The starting design was a 94-residue helical minibinder, modelled with its fourth helix lying against a bacterial response regulatory domain-containing protein.

Target: MARILLADDDGMVRDLFERVLAASGHDVRIAQDGHEALGLADSGGAFDVLVTDVHMPGIDGILLAKTLAAKQPGLKVLLMSGFPEQLQRGRAELAGHIETLTKPCSIEDIRAKIAKLTA

Starting design: DSELERILEEIGEVFKKIAKGDDLEGELEELIELLDELAEVVKDYEELRELISEIIEMAREVLEKGEITEEEYIDMFGKMWIVATKARIRLAAQ

Modelled complex:
């Protein structure tokens, strides 16, 4: 069981991922953008995993991950994008345990990446 | 494409109503009608039509049973997300 911060501006993604992660026994907090995600991290205590889309209005997911990792060493990150080059950029810019997921993907892919991050 | 986005929004609302447990049969019938509309919008993309047909088959099986499990809901919604994402990509490329 992990405490997961999920940030994505797509309502379908938020609804789907929340259900998948909750069904796997995780505690999920949802943010619609990077500003909301930062607010939850500031007020809500430590998170084990950040799951974030790269492309979000305002603060993108890579900047969000950098900012949160600076505050919470050991934060694990799952980056999501429809553009593989953005996932490559995230791997180049972020340290620590990073996994990536190309959107769209299967439910099995989501579960596998989260299991890897929470193992 | 305003027609694509309208259909996808209505499908999203149907999934929310199914999740609440209200009128499963009525909402599944509405879902199938919306998926038929979506199939016409993406008719030029055989991959998307096939995925939509799979979701319709799943919806019909649930209708016949009269109940839906959490795993069945997640499986249907996951496939719907794939269709929605690919449809947006394909129609935006035109």
């Amino acid at each position: 069981m992990a405490r997961i911060l999920l940030a994505d501006d797509d309502g379908m993604v938020r609804d789907l991922f929340e259900r998948v992660l909750a069904a796997s026994g995780h505690d999920v907090r949802i943010a619609q953008d990077g500003h909301e995600a930062l607010g939850l991290a500031d007020s809500g205590g430590a998170f084990d995993v950040l799951v974030t889309d790269v492309h979000m209005p305002g603060i993108d997911g890579i900047l969000l991950a950098k900012t949160l990792a600076a505050k919470q060493p050991g934060l694990k990150v799952l980056l999501m994008s429809g553009f593989p080059e953005q996932l490559q950029r995230g791997r180049a810019e972020l340290a620590g345990h990073i996994e990536t997921l190309t959107k769209p993907c299967s439910i099995e892919d989501i579960r596998a990446k989260i299991a890897k991050l929470t193992a | 494409d305003s027609e694509l986005e309208r259909i996808l929004e209505e499908i999203g609302e149907v999934f929310k109503k199914i999740a609440k447990g209200d009128d499963l049969e009525g909402e599944l019938e509405e879902l199938i009608e919306l998926l038929d509309e979506l199939a016409e919008v993406v008719k030029d993309y055989e991959e998307l039509r096939e995925l939509i047909s799979e979701i319709i088959e799943m919806a019909r099986e649930v209708l016949e049973k009269g109940e839906i499990t959490e795993e069945e809901y997640i499986d249907m919604f996951g496939k719907m997300w794939i269709v929605a994402t690919k449809a947006r990509i394909r129609l935006a490329a035109q």

The binder's W81 sat among target residues M12, V13, L16, F17, K103, P104 and C105. Along the same helix, F77 and I74 covered more nonpolar surface, while I82, T85 and K86 rested on the target's loop at P104. Binder Y73 lay against target R19, and binder E70 and E71 formed salt bridges with target R19 and R111, respectively. All structures and binding outcomes here were predicted by computation, not measured.

## Round 1: A19M and F77G

Binder A19 grazed target R19, while F77 lay against target M12, D15 and L16. Here A19M with F77G lowered predicted binding.

The methionine settled against R19, but glycine left little contact at position 77, and binder W81 lost three of its partners. Removing the ring probably cost more than methionine could repay.

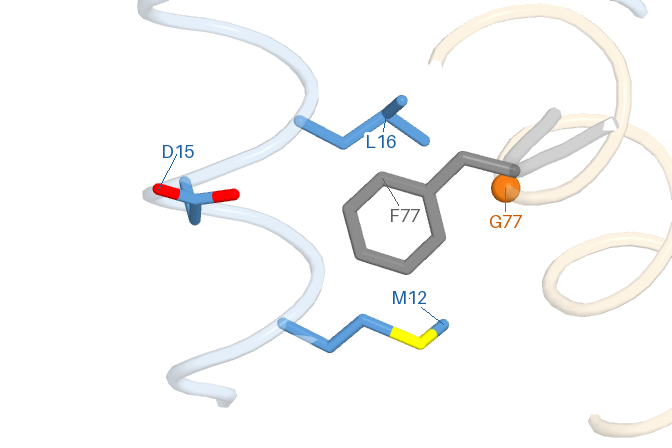
F77G beside target M12, D15 and L16, with the old side chain gray, the new residue orange and the target's residues blue. Each close-up shows one of several predicted models, with close polar atoms joined by dashes; the discussion ignores those that don't recur across predictions.

## Round 2: Y73K

The binder's Y73 rested on target R19. Against the target, Y73K made for a worse predicted binder.

Lysine put a positive charge beside that arginine, and binder F77 traded its usual partners for R19. Repulsion may have disturbed the neighboring packing.

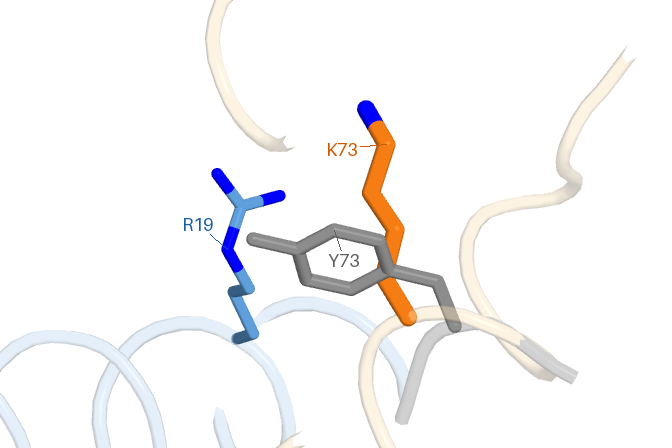
Y73K beside target R19.

## Round 3: I74L and I82W

Binder I74 touched target R19, V20 and I107, and I82 touched target P104 and C105. Against the best design so far, I74L with I82W likely lost on predicted binding.

Tryptophan reached no new partners, and leucine missed I107. Although contacts appeared elsewhere, isoleucine's shape may have fitted one or both sites better.

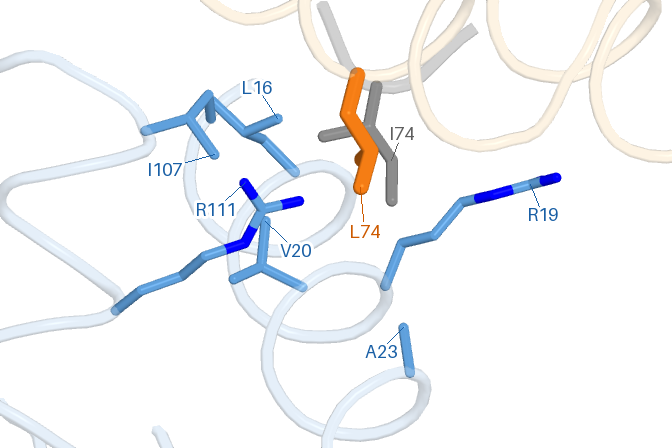
I74L among target L16, R19, V20, A23, I107 and R111.

## Round 4: A19Y and I74D

Binder A19 sat at the edge of target R19, and I74 covered target R19, V20 and I107. The A19Y and I74D variant was set against the best design so far, and its predicted binding was far inferior.

The complex could not be modelled with confidence, leaving no contacts to interpret. One plausible cause was aspartate's charge, which is costly to bury against nonpolar residues.

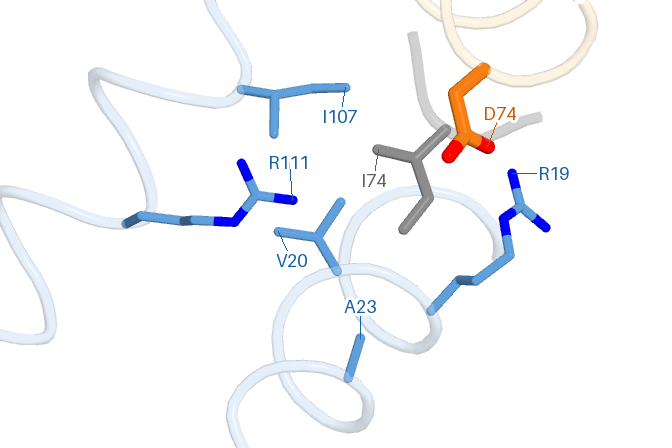
I74D with target R19, V20, A23, I107 and R111.

## Round 5: E9R and W81Y

Binder E9 had no lasting target contact, whereas W81 filled the site between the target's helix and loop. Here E9R with W81Y kept predicted binding about steady, and neither was retained.

The arginine found no partner. Tyrosine held target V13, L16, F17, P104 and C105 but missed M12 and K103, suggesting that a smaller aromatic ring could do most of the job.

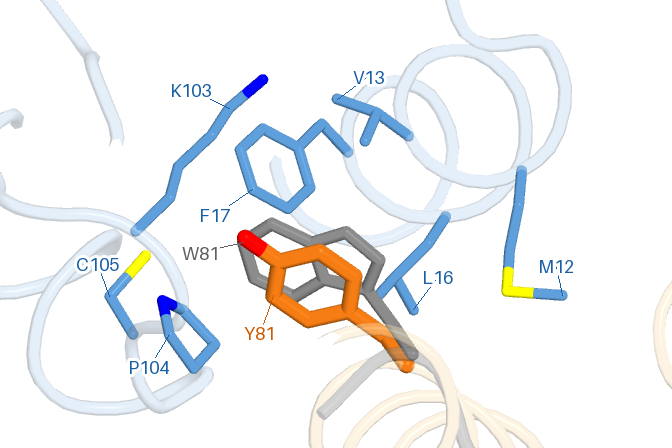
W81Y among target M12, V13, L16, F17, K103, P104 and C105.

## Round 6: W81V

Binder W81 spanned the site from target M12 to C105. W81V made for a worse binder in the prediction.

Valine reached only target M12 and L16, losing V13, F17 and the loop. Together with the tyrosine result, this suggested that the site needed a side chain large enough to bridge it.

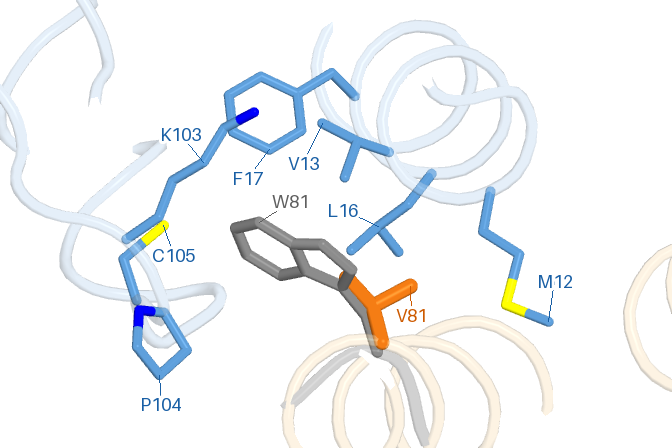
W81V among target M12, V13, L16, F17, K103, P104 and C105.

## Round 7: K16R

K16, on the binder's first helix, only brushed target D15. Against the best design so far, K16R likely won on predicted binding, and it was carried forward.

Arginine formed a salt bridge with D15, and another appeared between binder R88 and target D10. Since the charge was unchanged, the benefit probably came from arginine's reach and its broad guanidinium group, which pairs well with a carboxylate.

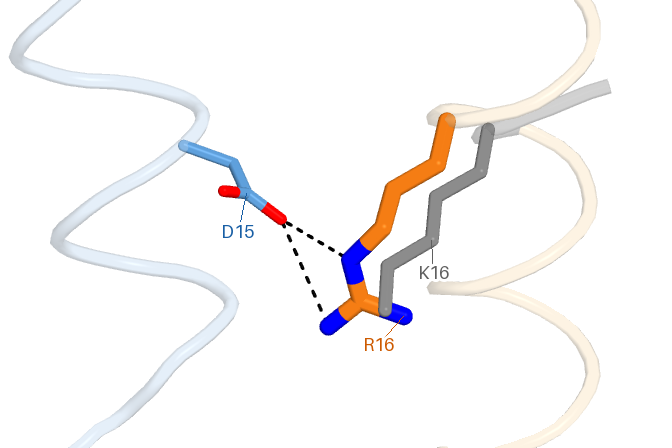
K16R beside target D15.

## Round 8: G12L and Y45F

Binder G12 hardly reached target M12, and Y45, in a binder loop, made no consistent contact. The G12L and Y45F variant was compared with the K16R design, and its computed binding was superior. Both mutations were kept.

Leucine covered target G11 and M12, and binder L8 joined it on M12 as W81 gave up that contact. New nonpolar packing from the first helix was the likelier explanation, although neither mutation was tested alone.

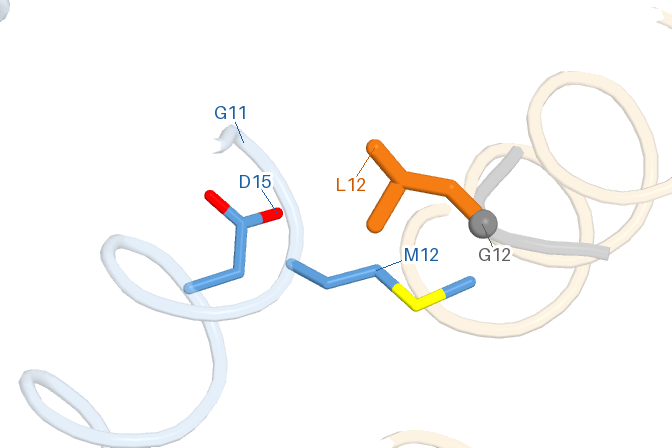
G12L beside target G11, M12 and D15.

## Round 9: R16N and R88V

Binder R16 paired with target D15, despite the like charge of target R14 nearby, and binder R88 paired with target D10. Here R16N with R88V sharply lowered predicted binding.

Asparagine only grazed D15, valine had no steady partner, and the first helix lost some packing. Breaking both salt bridges probably drove the decline, though their shares could not be separated.

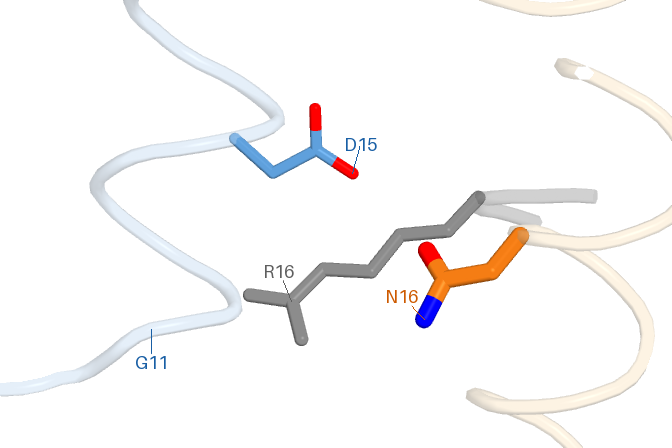
R16N beside target G11 and D15.

## Round 10: R16E and F77S

The binder's R16 bridged to target D15, and F77 covered target M12, D15 and L16. R16E with F77S made for a far worse predicted binder.

Glutamate made no lasting contact, plausibly because D15 repelled it, and serine merely brushed L16. The pair appeared to sacrifice both a charge interaction and a nonpolar anchor.

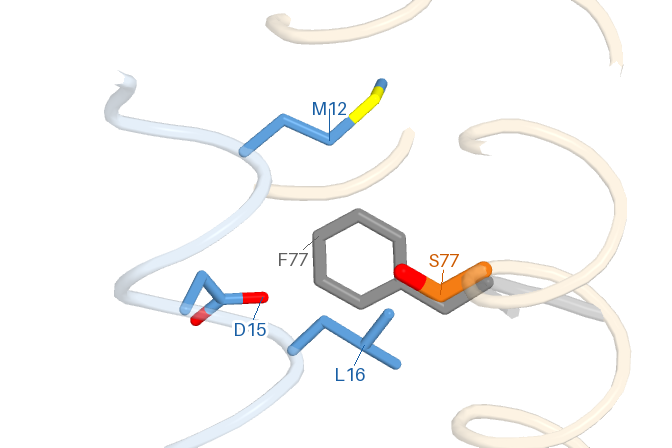
F77S beside target M12, D15 and L16.

## Round 11: A19Q and Y73H

Binder A19 and Y73 both faced target R19, alanine lightly and tyrosine closely. Against the best design so far, A19Q with Y73H likely lost on modelled binding.

Their roles reversed, with glutamine lying against R19 and histidine scarcely reaching it. A flexible polar chain may have been a poor substitute for tyrosine's broad ring.

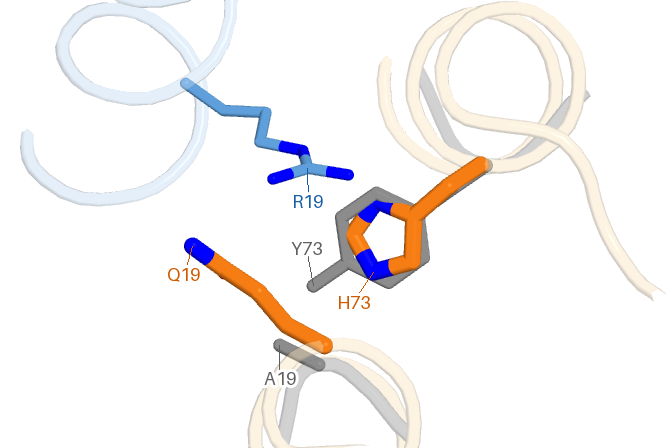
Y73H and A19Q around target R19.

## Round 12: L8V and I82E

Binder L8 touched target M12, and I82 lay on target P104 and C105. When the L8V and I82E variant was set against the best design so far, its predicted binding was inferior.

Valine still reached M12, though binder A84 no longer did, and glutamate kept only P104. A charge was probably ill suited to this nonpolar stretch of loop, but valine may also have contributed.

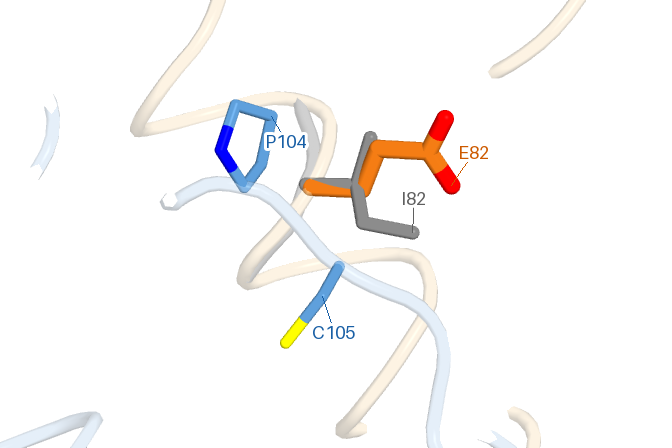
I82E beside target P104 and C105.

## Round 13: R16K and E70Q

Binder R16 and E70 formed salt bridges with target D15 and R19, respectively. Here R16K with E70Q lowered computed binding.

Both bridges disappeared, leaving lysine skimming D15 and glutamine skimming target A23. Undoing the gain of round 7 could account for the loss, so the cost of E70Q itself remained uncertain.

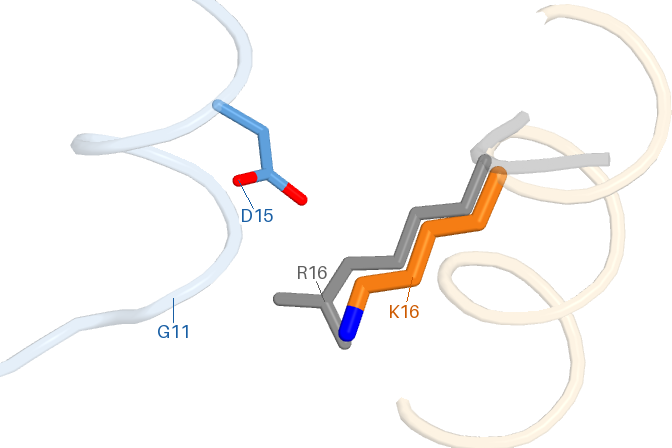
R16K beside target G11 and D15.

## Round 14: L12F and Y73W

Binder L12 covered target G11 and M12, while Y73 leaned on target R19. Against the target, L12F with Y73W made for a much worse predicted binder.

Phenylalanine kept only M12, and tryptophan stayed on R19. Binder L8 lost M12, and binder R88 lost its bridge to target D10. The larger rings may have shifted the fit, although the contacts only partly explained so large a drop.

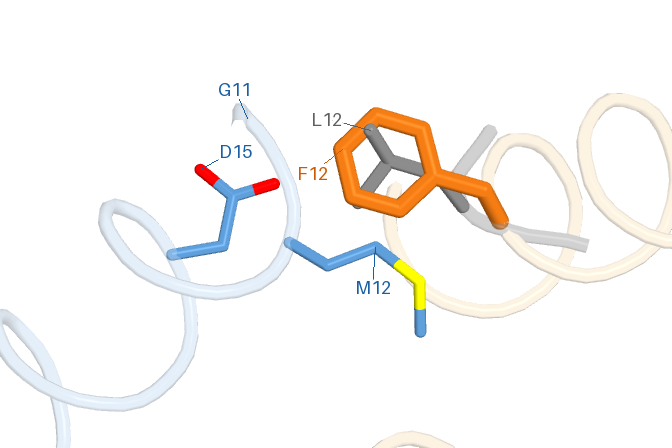
L12F beside target G11, M12 and D15.

## Round 15: Y73M and F77N

The binder's Y73 ring lay on target R19, and its F77 ring on target M12, D15 and L16. Against the best design so far, Y73M with F77N likely lost on predicted binding, by a wide margin.

Methionine maintained contact with R19, but asparagine only grazed L16 and R19. As with glycine and serine, losing phenylalanine was the main suspect, although position 77 was never changed alone.

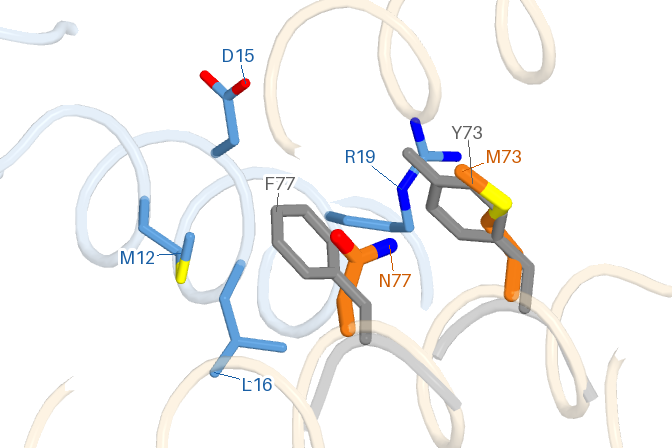
F77N and Y73M beside target M12, D15, L16 and R19.

## Round 16: L8T and A19D

Binder L8 rested on target M12, and A19 just reached target R19. The L8T and A19D variant was set against the best design so far, and its predicted binding was about the same. Neither mutation was kept.

Aspartate gained a salt bridge with R19, while threonine nearly let go of M12. The two effects may have cancelled, or both may have been small.

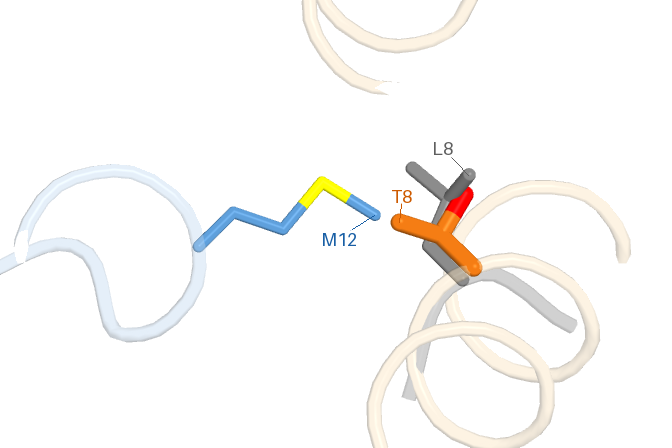
L8T beside target M12.

## Round 17: L12H and E70N

Binder L12 lay over target G11 and M12, and E70 paired with target R19. Here L12H with E70N kept modelled binding roughly steady, and the pair was not adopted.

Histidine preserved both contacts and added a hydrogen bond to target D15, while asparagine hydrogen-bonded to R19. These bonds may have offset the missing salt bridge and binder L8's lost contact with M12.

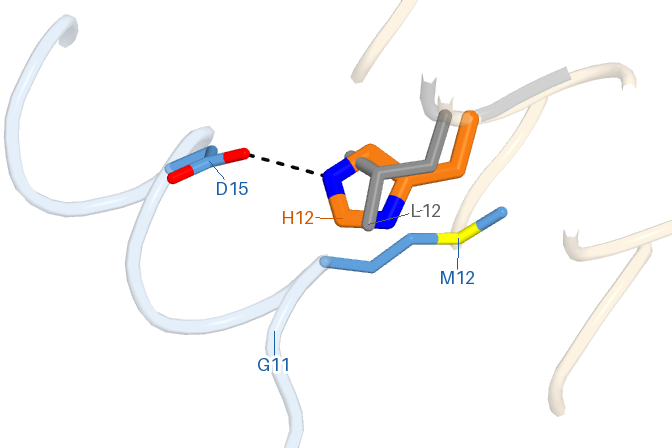
L12H beside target G11, M12 and D15.

## Round 18: L8I and K86P

Binder L8 touched target M12, and K86 touched target P104. L8I with K86P made for a far worse binder in the prediction.

Isoleucine scarcely reached M12, proline had no steady partner, and binder I82 also lost P104. Proline lacks the backbone hydrogen that a helix uses for bonding, so it may have distorted the fourth helix beside the target's loop.

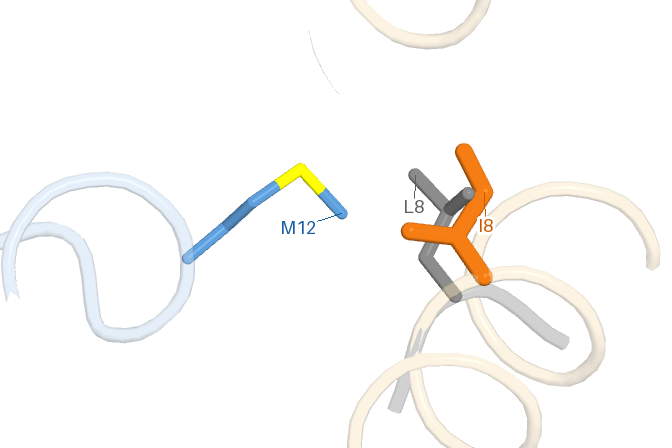
L8I beside target M12.

## Round 19: E13R

Binder E13, on the first helix, had no consistent target contact. Against the best design so far, E13R likely tied on predicted binding and was not retained.

Arginine found no partner either, which probably explained why reversing the charge mattered so little.

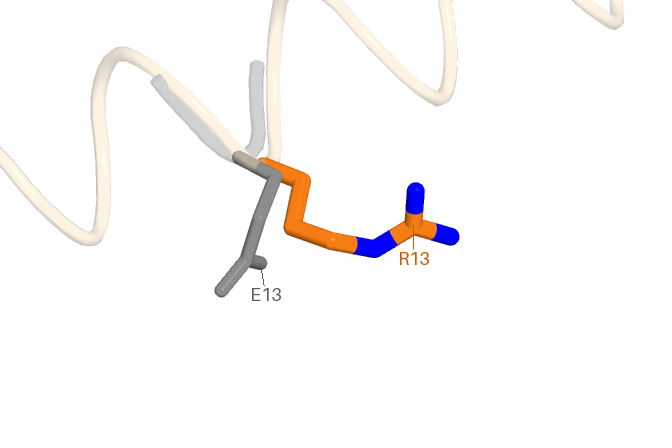
E13R, with no target residue close enough to be drawn.

## The final design and what the target favored

The best design overall came from round 8 and carried G12L, K16R and Y45F. Its predicted binding was far better than the starting design's, and its interface was modelled with confidence.

Final design: DSELERILEEILEVFRKIAKGDDLEGELEELIELLDELAEVVKDFEELRELISEIIEMAREVLEKGEITEEEYIDMFGKMWIVATKARIRLAAQ

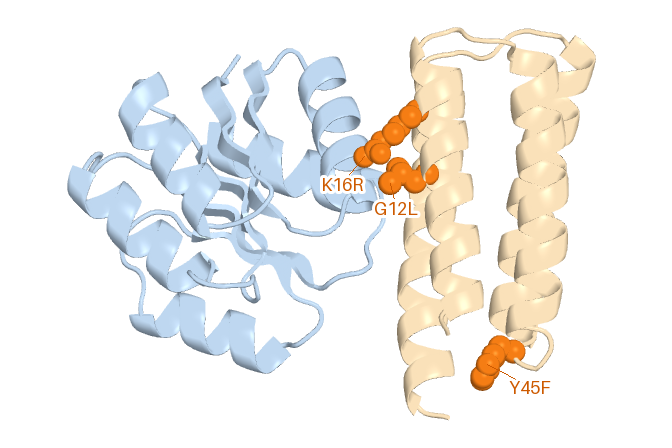
The final complex, with the target pale blue, the binder pale orange and the side chains that differ from the start as orange spheres.

The predictions favored a largely nonpolar face on the binder's fourth helix. Position 81 needed an aromatic ring, tryptophan or apparently tyrosine, to bridge the target's helix and loop. Around it, the preferred binder residues were F77 over target M12 and L16, Y73 against target R19, I74 against target V20 and I107, and I82 on target P104 and C105.

They also favored support from the first helix, with a medium-sized side chain such as leucine at binder position 12 covering target G11 and M12, and arginine at 16 pairing with target D15. Binder R88 and E70 complemented target D10 and R19, although a hydrogen bond seemed able to serve at 70.

The changes to avoid, several inferred from paired mutations, were small side chains at binder positions 77 or 81, acids at 74 or 82, lysine at 73, loss of arginine at 16, larger rings at 12 and 73 together, and proline within the fourth helix.